# Fitting a minibinder to prostate and testis expressed protein 1

How can a binder cover greasy side chains without stranding the polar groups beside them? This site on prostate and testis expressed protein 1, from the bear family (Ursidae), mixes aromatic and aliphatic residues with charges and exposed backbone. Our binder has 92 residues and faces it with two helices. Nothing is measured here: all structures and effects on binding are computed.

Target sequence: MTDIVQCRMCHIQFPGERCSRGRGICTAAEDEGCMTGRIFKKDGTLWLTFMGCLKNCANVDKIKWSVYWVKFRCCRGYDLCNEIL

Starting binder: KSLKEIRTLKQVTKRLIKVAPIEIKDLKQYYKQEIQKVKKKGSKNAKKKIKQLKKDYKKRKGRYKEARKAAKEHLKELNKEEKEEEKKEKHQ

Here is the predicted structure of the unmutated complex.
Amino acid sequence: MTDIVQCRMCHIQFPGERCSRGRGICTAAEDEGCMTGRIFKKDGTLWLTFMGCLKNCANVDKIKWSVYWVKFRCCRGYDLCNEIL
Amino acid sequence: KSLKEIRTLKQVTKRLIKVAPIEIKDLKQYYKQEIQKVKKKGSKNAKKKIKQLKKDYKKRKGRYKEARKAAKEHLKELNKEEKEEEKKEKHQ
């Protein structure tokens, strides 16, 4: 039981819009965590958000991703912890 | 970038490449249904409404296409970075 956590899943969510498809729950295995990722435009505004389960999830701060930059956060403390990240 | 960070970024980047066309497919079906509704109603303004629906579809589709394009471009960079870091670890 303690080795399994449920995570919020969302394929792609644009600001001000609901997650239209891919919204759901994924089950994170022992080596996975819940993740929320955000991609920002060059000017610092949010471009998109995604959520899910990720193997060996690592936090990522302000790393270049194409012409954008990204910030990832990981958690596994309780079910759906990535919703508030 | 560490190898752990590179691999985390690769996982996410590959996922975005995979899901974007799925999102586009669903978007296409939604707009196809909306256009059919306008055609069945047969109102005086049907052509104008259909033109606007097609314009909205192309705009929304473009956002997913841009996300996929950006992910594809960065995946190539990440693959290169991963190989370089693996060489460094093998020579340590």
């Amino acid at each position: 039981m303690t080795d399994i956590v449920q995570c919020r899943m969302c394929h792609i969510q644009f600001p001000g819009e609901r997650c239209s498809r891919g919204r759901g729950i994924c089950t994170a295995a022992e080596d996975e965590g819940c993740m929320t990722g955000r991609i920002f435009k060059k000017d610092g505004t949010l471009w998109l958000t995604f959520m899910g389960c990720l193997k060996n999830c690592a936090n990522v701060d302000k790393i270049k991703w194409s012409v954008y930059w990204v910030k990832f956060r990981c958690c596994r403390g309780y079910d759906l912890c990535n919703e508030i990240l | 970038k560490s190898l752990k960070e590179i691999r985390t970024l690769k996982q996410v980047t590959k996922r975005l490449i995979k899901v974007a066309p799925i999102e586009i497919k669903d978007l296409k079906q939604y707009y196809k249904q909306e256009i059919q509704k306008v055609k069945k109603k047969g109102s005086k303004n049907a052509k104008k409404k259909i033109k606007q629906l097609k314009k909205d579809y192309k705009k929304r589709k473009g956002r997913y296409k841009e996300a996929r394009k950006a992910a594809k471009e960065h995946l190539k960079e990440l693959n290169k970075e991963e190989k370089e870091e693996e060489k460094k670890e093998k020579h340590q």

Each step mutates the running best, initially the starting binder, and is compared with it.

## Step 1: p.Arg15Gln + p.Glu66Asp

Arg15, in binder helix 1, hydrogen-bonds to the backbone of target Cys53. Glu66, in helix 2, lies against target Trp47 and hydrogen-bonds to Tyr68. If we shorten both, does predicted binding go down?

Result: No, it holds roughly steady, and we keep the starting binder. Gln15 has no stable partner and Asp66 only grazes Trp47, so the lost contacts seem dispensable.

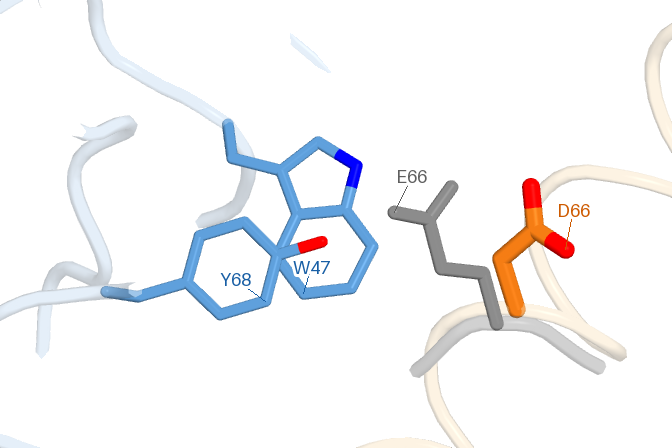
p.Glu66Asp beside target Trp47 and Tyr68, with the old side chain gray, the new one orange and target residues blue. Only one of the repeated predictions is pictured each time, with dashes for its possible hydrogen bonds; the discussion ignores those that don't recur across predictions.

## Step 2: p.Arg63Asn + p.Ala67Val

In helix 2, Arg63 rests on target Phe14 and forms a salt bridge with Glu17, while Ala67 touches target Trp47. Does this pair loosen the modelled hold?

Result: No, the predicted hold becomes firmer, and this is the new running best. Asn63 keeps Phe14 but loses the bridge. Val67 reaches target Phe14, Trp47 and Leu48. Fuller hydrophobic packing may explain the gain, though neither mutation is tested alone.

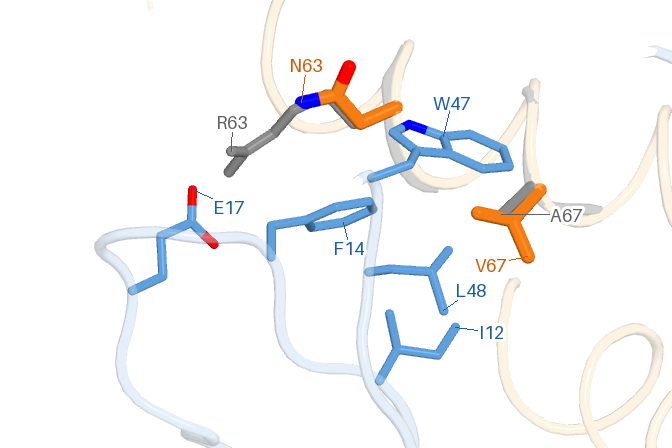
p.Ala67Val and p.Arg63Asn near target Phe14, Glu17, Trp47 and Leu48.

## Step 3: p.Ile22Arg + p.Val67Thr

Ile22, in helix 1, leans on target Arg21, and Val67 meets target Phe14, Trp47 and Leu48. Is predicted binding stronger or weaker with this pair?

Result: Neither; about equal, so the running best stays. Arg22 finds no lasting contact, and Thr67 retains only Leu48. Threonine's valine-like shape may be enough here.

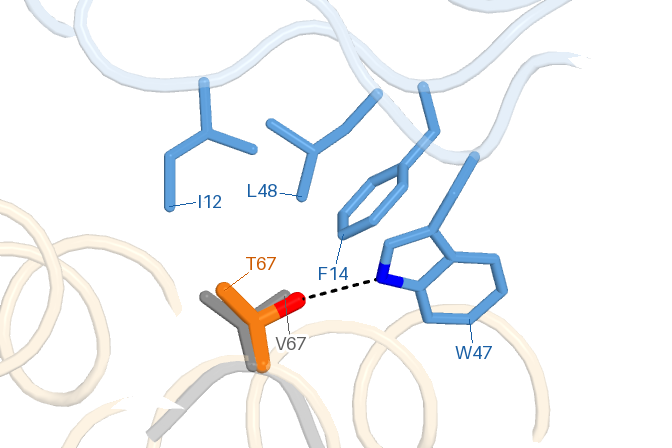
p.Val67Thr among target Phe14, Trp47 and Leu48.

## Step 4: p.Glu5Gln + p.Leu16Phe

In helix 1, Glu5 touches target Val60, and Leu16 sits against target Ile12, Phe50 and Trp65. Does this pair help, hurt or leave the prediction unchanged?

Result: It helps, and both mutations carry forward. Gln5 adds a hydrogen bond to the backbone of target Asn59. Phe16 keeps leucine's partners and adds target Ile39 and Leu48, plausibly filling the hydrophobic patch better. Neighbouring contacts also shift, and the credit cannot be divided.

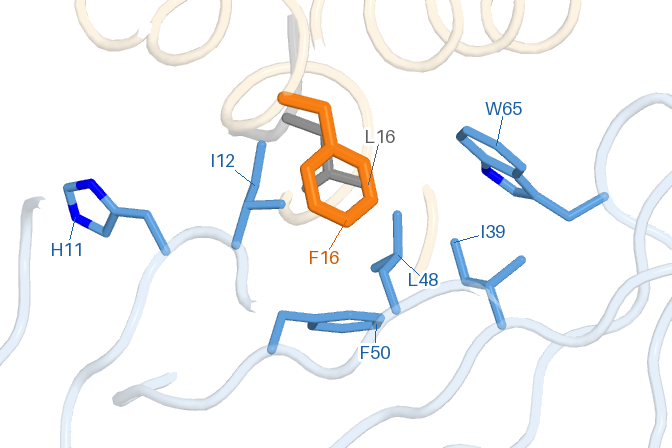
p.Leu16Phe among target Ile12, Ile39, Leu48, Phe50 and Trp65.

## Step 5: p.Glu23Ser + p.Tyr64Ser

Glu23, in helix 1, hydrogen-bonds to target Ser20 and touches Arg21. Tyr64, in helix 2, covers target Ile12 and Phe14. Do two serines favour or disfavour modelled binding?

Result: They disfavour it strongly and are discarded. No reliable bound arrangement emerges, so there are no new contacts to read. Losing tyrosine's cover over two hydrophobic residues is a plausible cause, but it is not isolated.

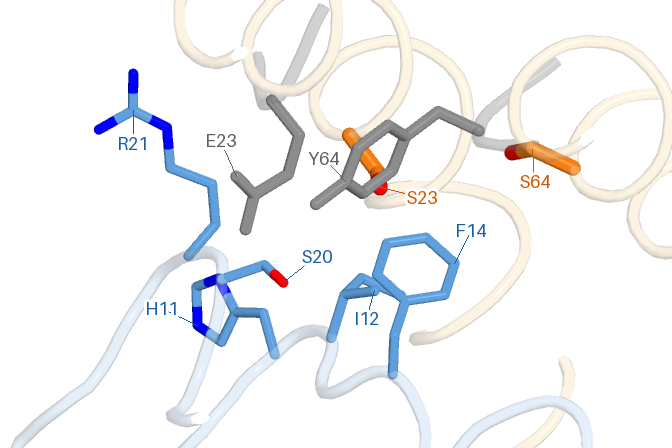
p.Glu23Ser and p.Tyr64Ser near target Ile12, Phe14, Ser20 and Arg21.

## Step 6: p.Ala20Val

Ala20, in helix 1, has no consistent target contact. Is there any predicted benefit from valine?

Result: No benefit, no harm; alanine stays. Val20 just brushes target Ile12, probably burying too little surface to matter.

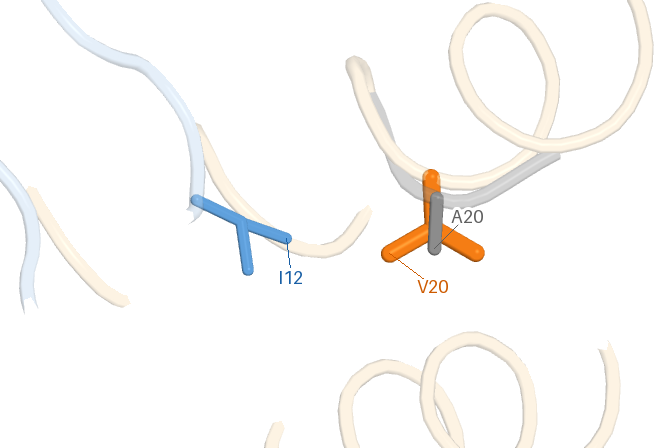
p.Ala20Val beside target Ile12.

## Step 7: p.His74Glu

His74, in helix 2, lies against target Trp65 and Ser66 and hydrogen-bonds to the backbone at Lys64 and Ser66. If we introduce glutamate, does predicted binding go down?

Result: No, it goes up, and Glu74 joins the running best. It keeps the packing and the Ser66 bond but loses the Lys64 bond, while binder Thr8 gains contact with target Leu54. This mutation earns the credit alone, although the contacts do not clearly explain why.

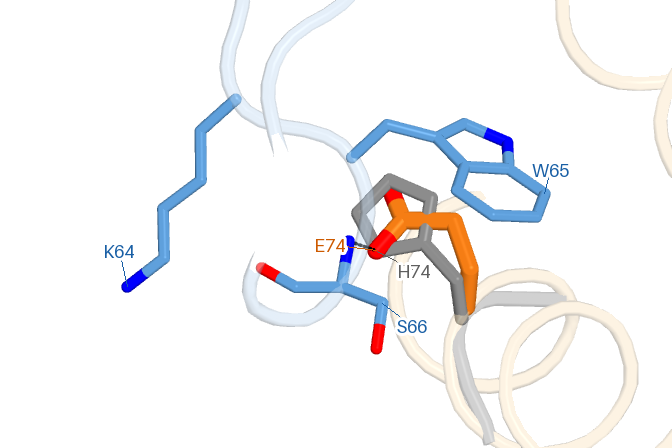
p.His74Glu beside target Lys64, Trp65 and Ser66.

## Step 8: p.Asp26Glu + p.Asn63Arg

Asp26, in helix 1, forms a salt bridge with target Arg21, and Asn63 touches target Phe14. Does lengthening both reduce the modelled hold?

Result: No, it is essentially unaffected, and neither mutation is kept. Glu26 preserves its bridge, and Arg63 restores the one to target Glu17. That bridge seems to add little, which also hints that Val67 mattered more than Asn63 in step 2.

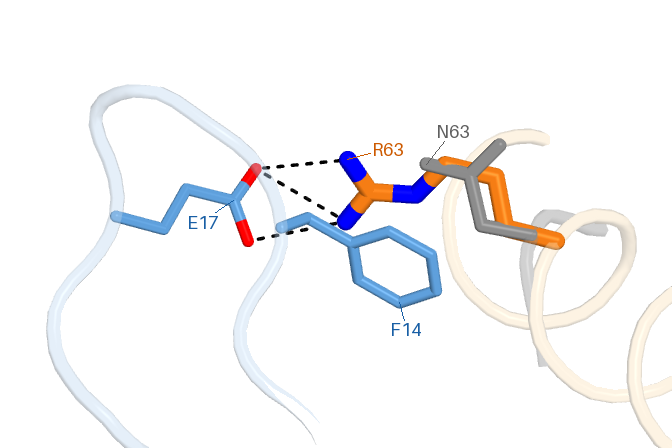
p.Asn63Arg beside target Phe14 and Glu17.

## Step 9: p.Lys4Met + p.Asp26Glu

Lys4, early in helix 1, rests on target Asn56 and Ala58, while Asp26 pairs with target Arg21. Which word fits this variant's predicted binding, stronger or weaker?

Result: Neither; the running best stands. Met4 touches the same residues, suggesting that lysine's charge is not essential, and Glu26 keeps the bridge. Binder Gln5 and Thr8 each lose a hydrogen bond to target backbone without evident cost.

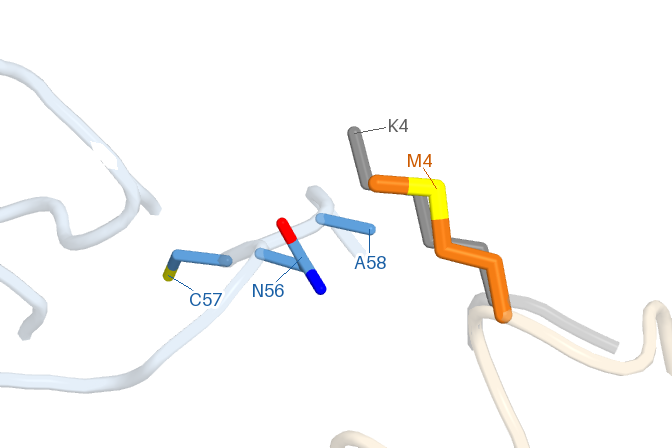
p.Lys4Met beside target Asn56, Cys57 and Ala58.

## Step 10: p.Lys1Arg + p.Glu74Leu

Lys1, in the binder's opening loop, touches target Ile63. Glu74 lies on target Trp65 and Ser66, bonding to the latter's backbone. How does the pair rate in the prediction: helpful, harmful or neutral?

Result: Very harmful, and it is dropped. Arg1 still touches Ile63, but Leu74 keeps only Trp65, its side chain unable to hydrogen-bond. Despite some new contacts elsewhere, binder Thr13 and Ala71 lose their links to Trp65. Position 74 may need a polar group, though Arg1 could share the blame.

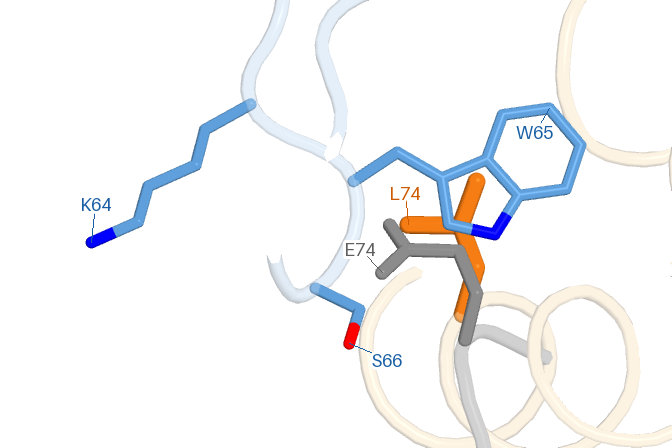
p.Glu74Leu beside target Lys64, Trp65 and Ser66.

## Step 11: p.Phe16Glu + p.Glu66Gly

Phe16 nestles among target Ile12, Ile39, Leu48, Phe50 and Trp65. Glu66 contacts target Trp47 and Tyr68. Is modelled binding favoured or disfavoured by this pair?

Result: Heavily disfavoured, so the running best stays. Glu16 keeps only Ile12, and Gly66 hardly reaches Trp47. A charge in a hydrophobic patch is probably costly, and glycine may also destabilise helix 2.

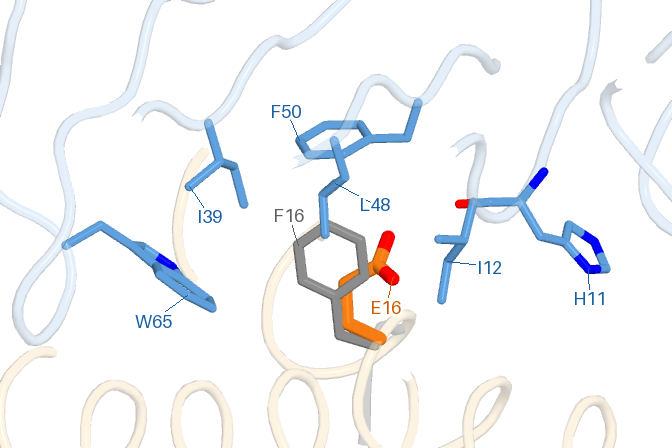
p.Phe16Glu among target Ile12, Ile39, Leu48, Phe50 and Trp65.

## Step 12: p.Glu23Lys

Glu23 leans on target Arg21. Does reversing its charge bring any predicted benefit?

Result: No benefit and no harm, and lysine is not adopted. Lys23 makes no steady target contact, suggesting that the negative charge contributes little.

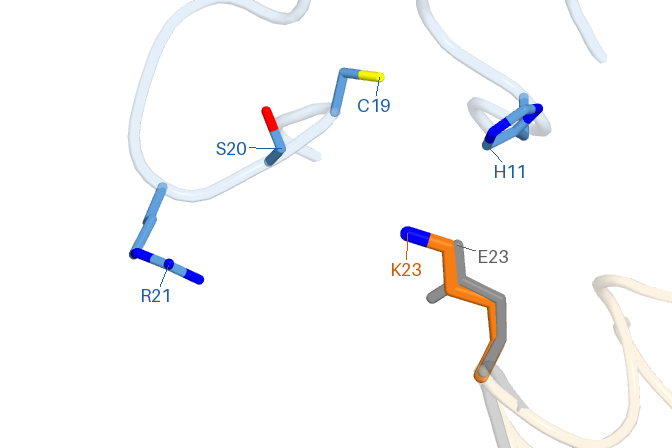
p.Glu23Lys near target His11, Ser20 and Arg21.

## Step 13: p.Ile22Leu + p.Glu23Tyr

Ile22 only skims target Arg21, and Glu23 rests against it. If we introduce leucine and tyrosine, does predicted binding fall?

Result: No, it holds about level, and the running best remains. Leu22 meets Arg21. Tyr23 touches target His11, Ile12 and Arg21, hydrogen-bonding to the backbone of the last two. These extra contacts may merely replace equally good ones with water.

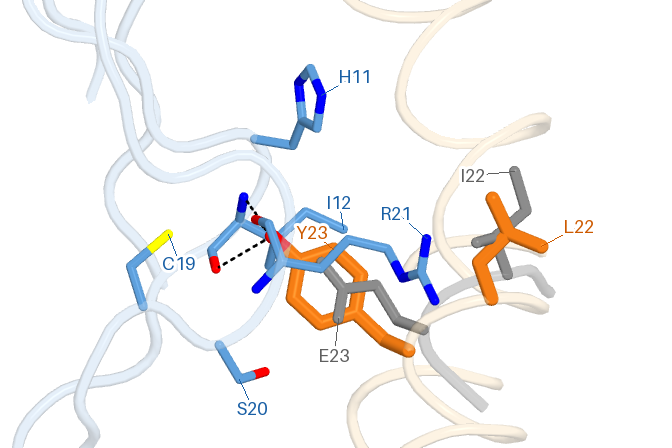
p.Glu23Tyr and p.Ile22Leu near target His11, Ile12 and Arg21.

## Step 14: p.Glu66Pro + p.Ala70Leu

Glu66 touches target Trp47 and hydrogen-bonds to Tyr68. Ala70, a helical turn away, fits against target Trp65 and Tyr68. Does this pair reduce the modelled hold?

Result: Yes, the hold is reduced, and both mutations are set aside. Pro66 keeps Trp47 and Leu70 meets Trp47 and Trp65, but neither contacts Tyr68. Proline may strain the helix, or leucine may crowd the aromatic rings.

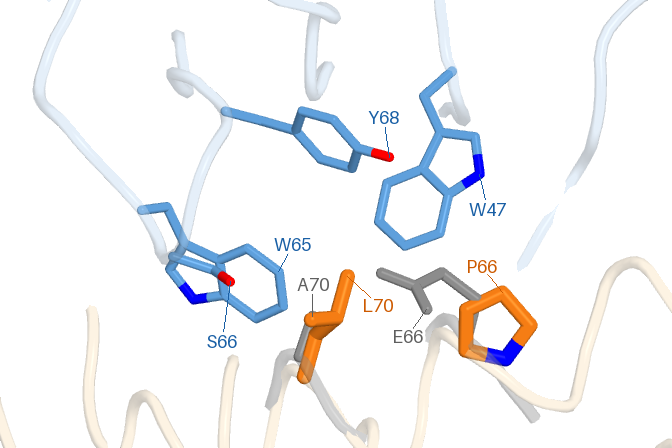
p.Ala70Leu and p.Glu66Pro near target Trp47, Trp65 and Tyr68.

## Step 15: p.Glu23Met

Glu23 again starts against target Arg21. Is predicted binding stronger or weaker with methionine?

Result: About equal, so glutamate stays. Met23 makes the same contact without a charge, further evidence of a tolerant position.

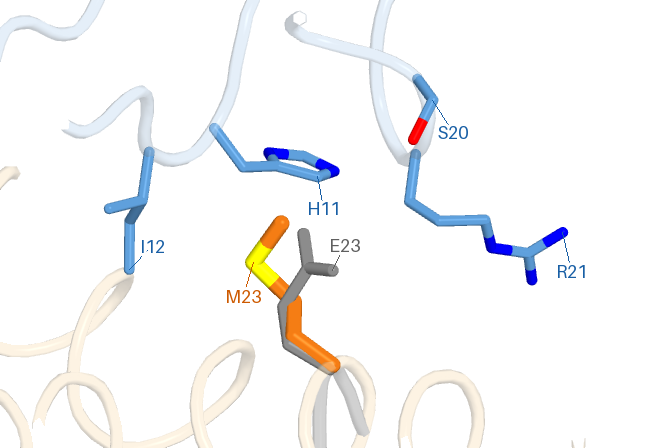
p.Glu23Met near target His11, Ser20 and Arg21.

## Step 16: p.Lys4Leu + p.Glu74Ser

Lys4 touches target Asn56 and Ala58. Glu74 lies against target Trp65 and Ser66 and bonds to the Ser66 backbone. Do these mutations help or hurt in the model, or are they neutral?

Result: Neutral, and neither is retained. Leu4 keeps only Ala58. Ser74 preserves the Trp65 contact and the backbone bond, and binder Glu73 gains a hydrogen bond to Ser66. Set beside Leu74, this suggests that hydrogen bonding matters more here than charge.

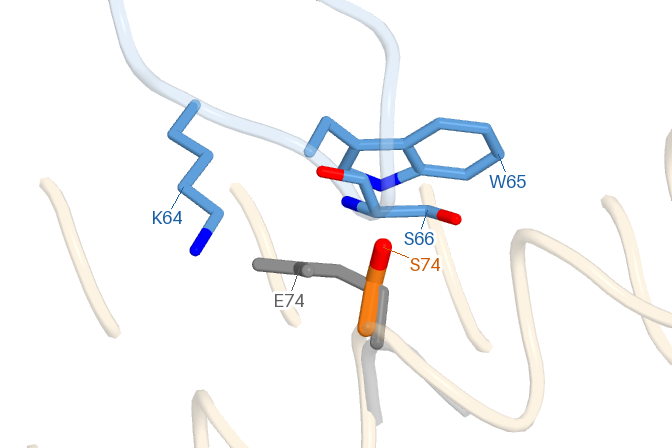
p.Glu74Ser beside target Lys64, Trp65 and Ser66.

## Step 17: p.Thr8Met + p.Glu23Ala

Thr8, in helix 1, touches target Leu54 and Phe72 and hydrogen-bonds to the backbone at Asn56 and Ala58. Glu23 rests on target Arg21. Does this pair favour or disfavour predicted binding?

Result: It favours binding in the model and becomes the running best. Met8 gives up those bonds but spans target Leu54, Cys57, Ala58 and Phe72, while binder Gln5 and Leu9 settle against target Ile63. Ala23 merely grazes target Ser20. Given the tolerance at position 23, methionine's hydrophobic reach is the likelier cause, though it is not isolated.

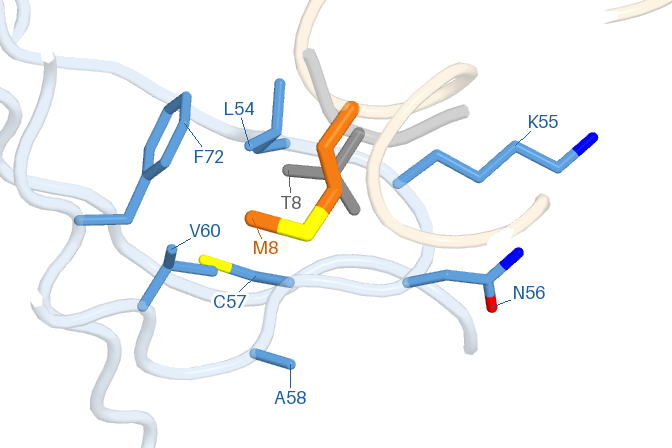
p.Thr8Met among target Leu54, Cys57, Ala58 and Phe72.

## Step 18: p.Met8Val + p.Ala71Tyr

Met8 contacts target Leu54, Cys57, Ala58 and Phe72. Ala71, in helix 2, sits against target Trp65. Any predicted benefit from this pair?

Result: None. It is a severe liability and is discarded, with no dependable complex predicted. Tyrosine may be too bulky beside Trp65, and valine may lack methionine's reach; the two effects cannot be separated.

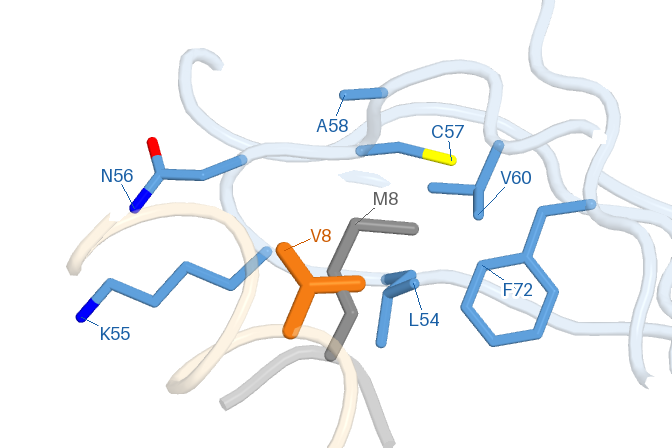
p.Met8Val among target Leu54, Cys57, Ala58 and Phe72.

## The overall best design

The step 17 design is the overall best, with a confidently modelled interface and far better predicted binding than the start. It carries p.Glu5Gln + p.Thr8Met + p.Leu16Phe + p.Glu23Ala + p.Arg63Asn + p.Ala67Val + p.His74Glu.

Final binder: KSLKQIRMLKQVTKRFIKVAPIAIKDLKQYYKQEIQKVKKKGSKNAKKKIKQLKKDYKKRKGNYKEVRKAAKEELKELNKEEKEEEKKEKHQ

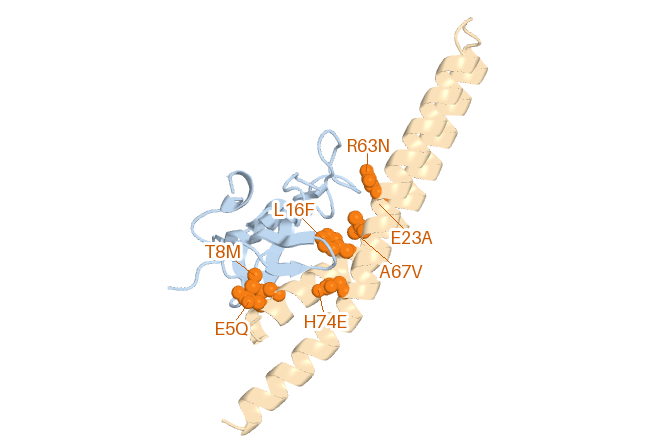
The final complex, with the target pale blue, the binder pale orange and side chains that differ from the start as orange spheres.

## What this target wants

The predictions favour hydrophobic coverage from both helices. On helix 1, that means a long nonpolar side chain at position 8, against target Leu54 and Phe72, and an aromatic ring at 16, among target Ile12, Ile39, Leu48, Phe50 and Trp65. On helix 2, they favour keeping Tyr64 over target Ile12 and Phe14, a compact branched residue at 67, and small residues at 70 and 71 against target Trp65. Much of this evidence comes from paired mutations.

At binder position 74, the model favours a polar side chain able to bond to the target's Ser66 backbone: glutamate improves on histidine, and serine appears adequate. Binder positions 4, 22, 23 and 63 tolerate varied chemistry, and extra contacts there bring no clear gain.

The predictions argue against a charge at binder position 16, serine at 64, bulk at 70 or 71, leucine at 74, and glycine or proline at 66 within helix 2.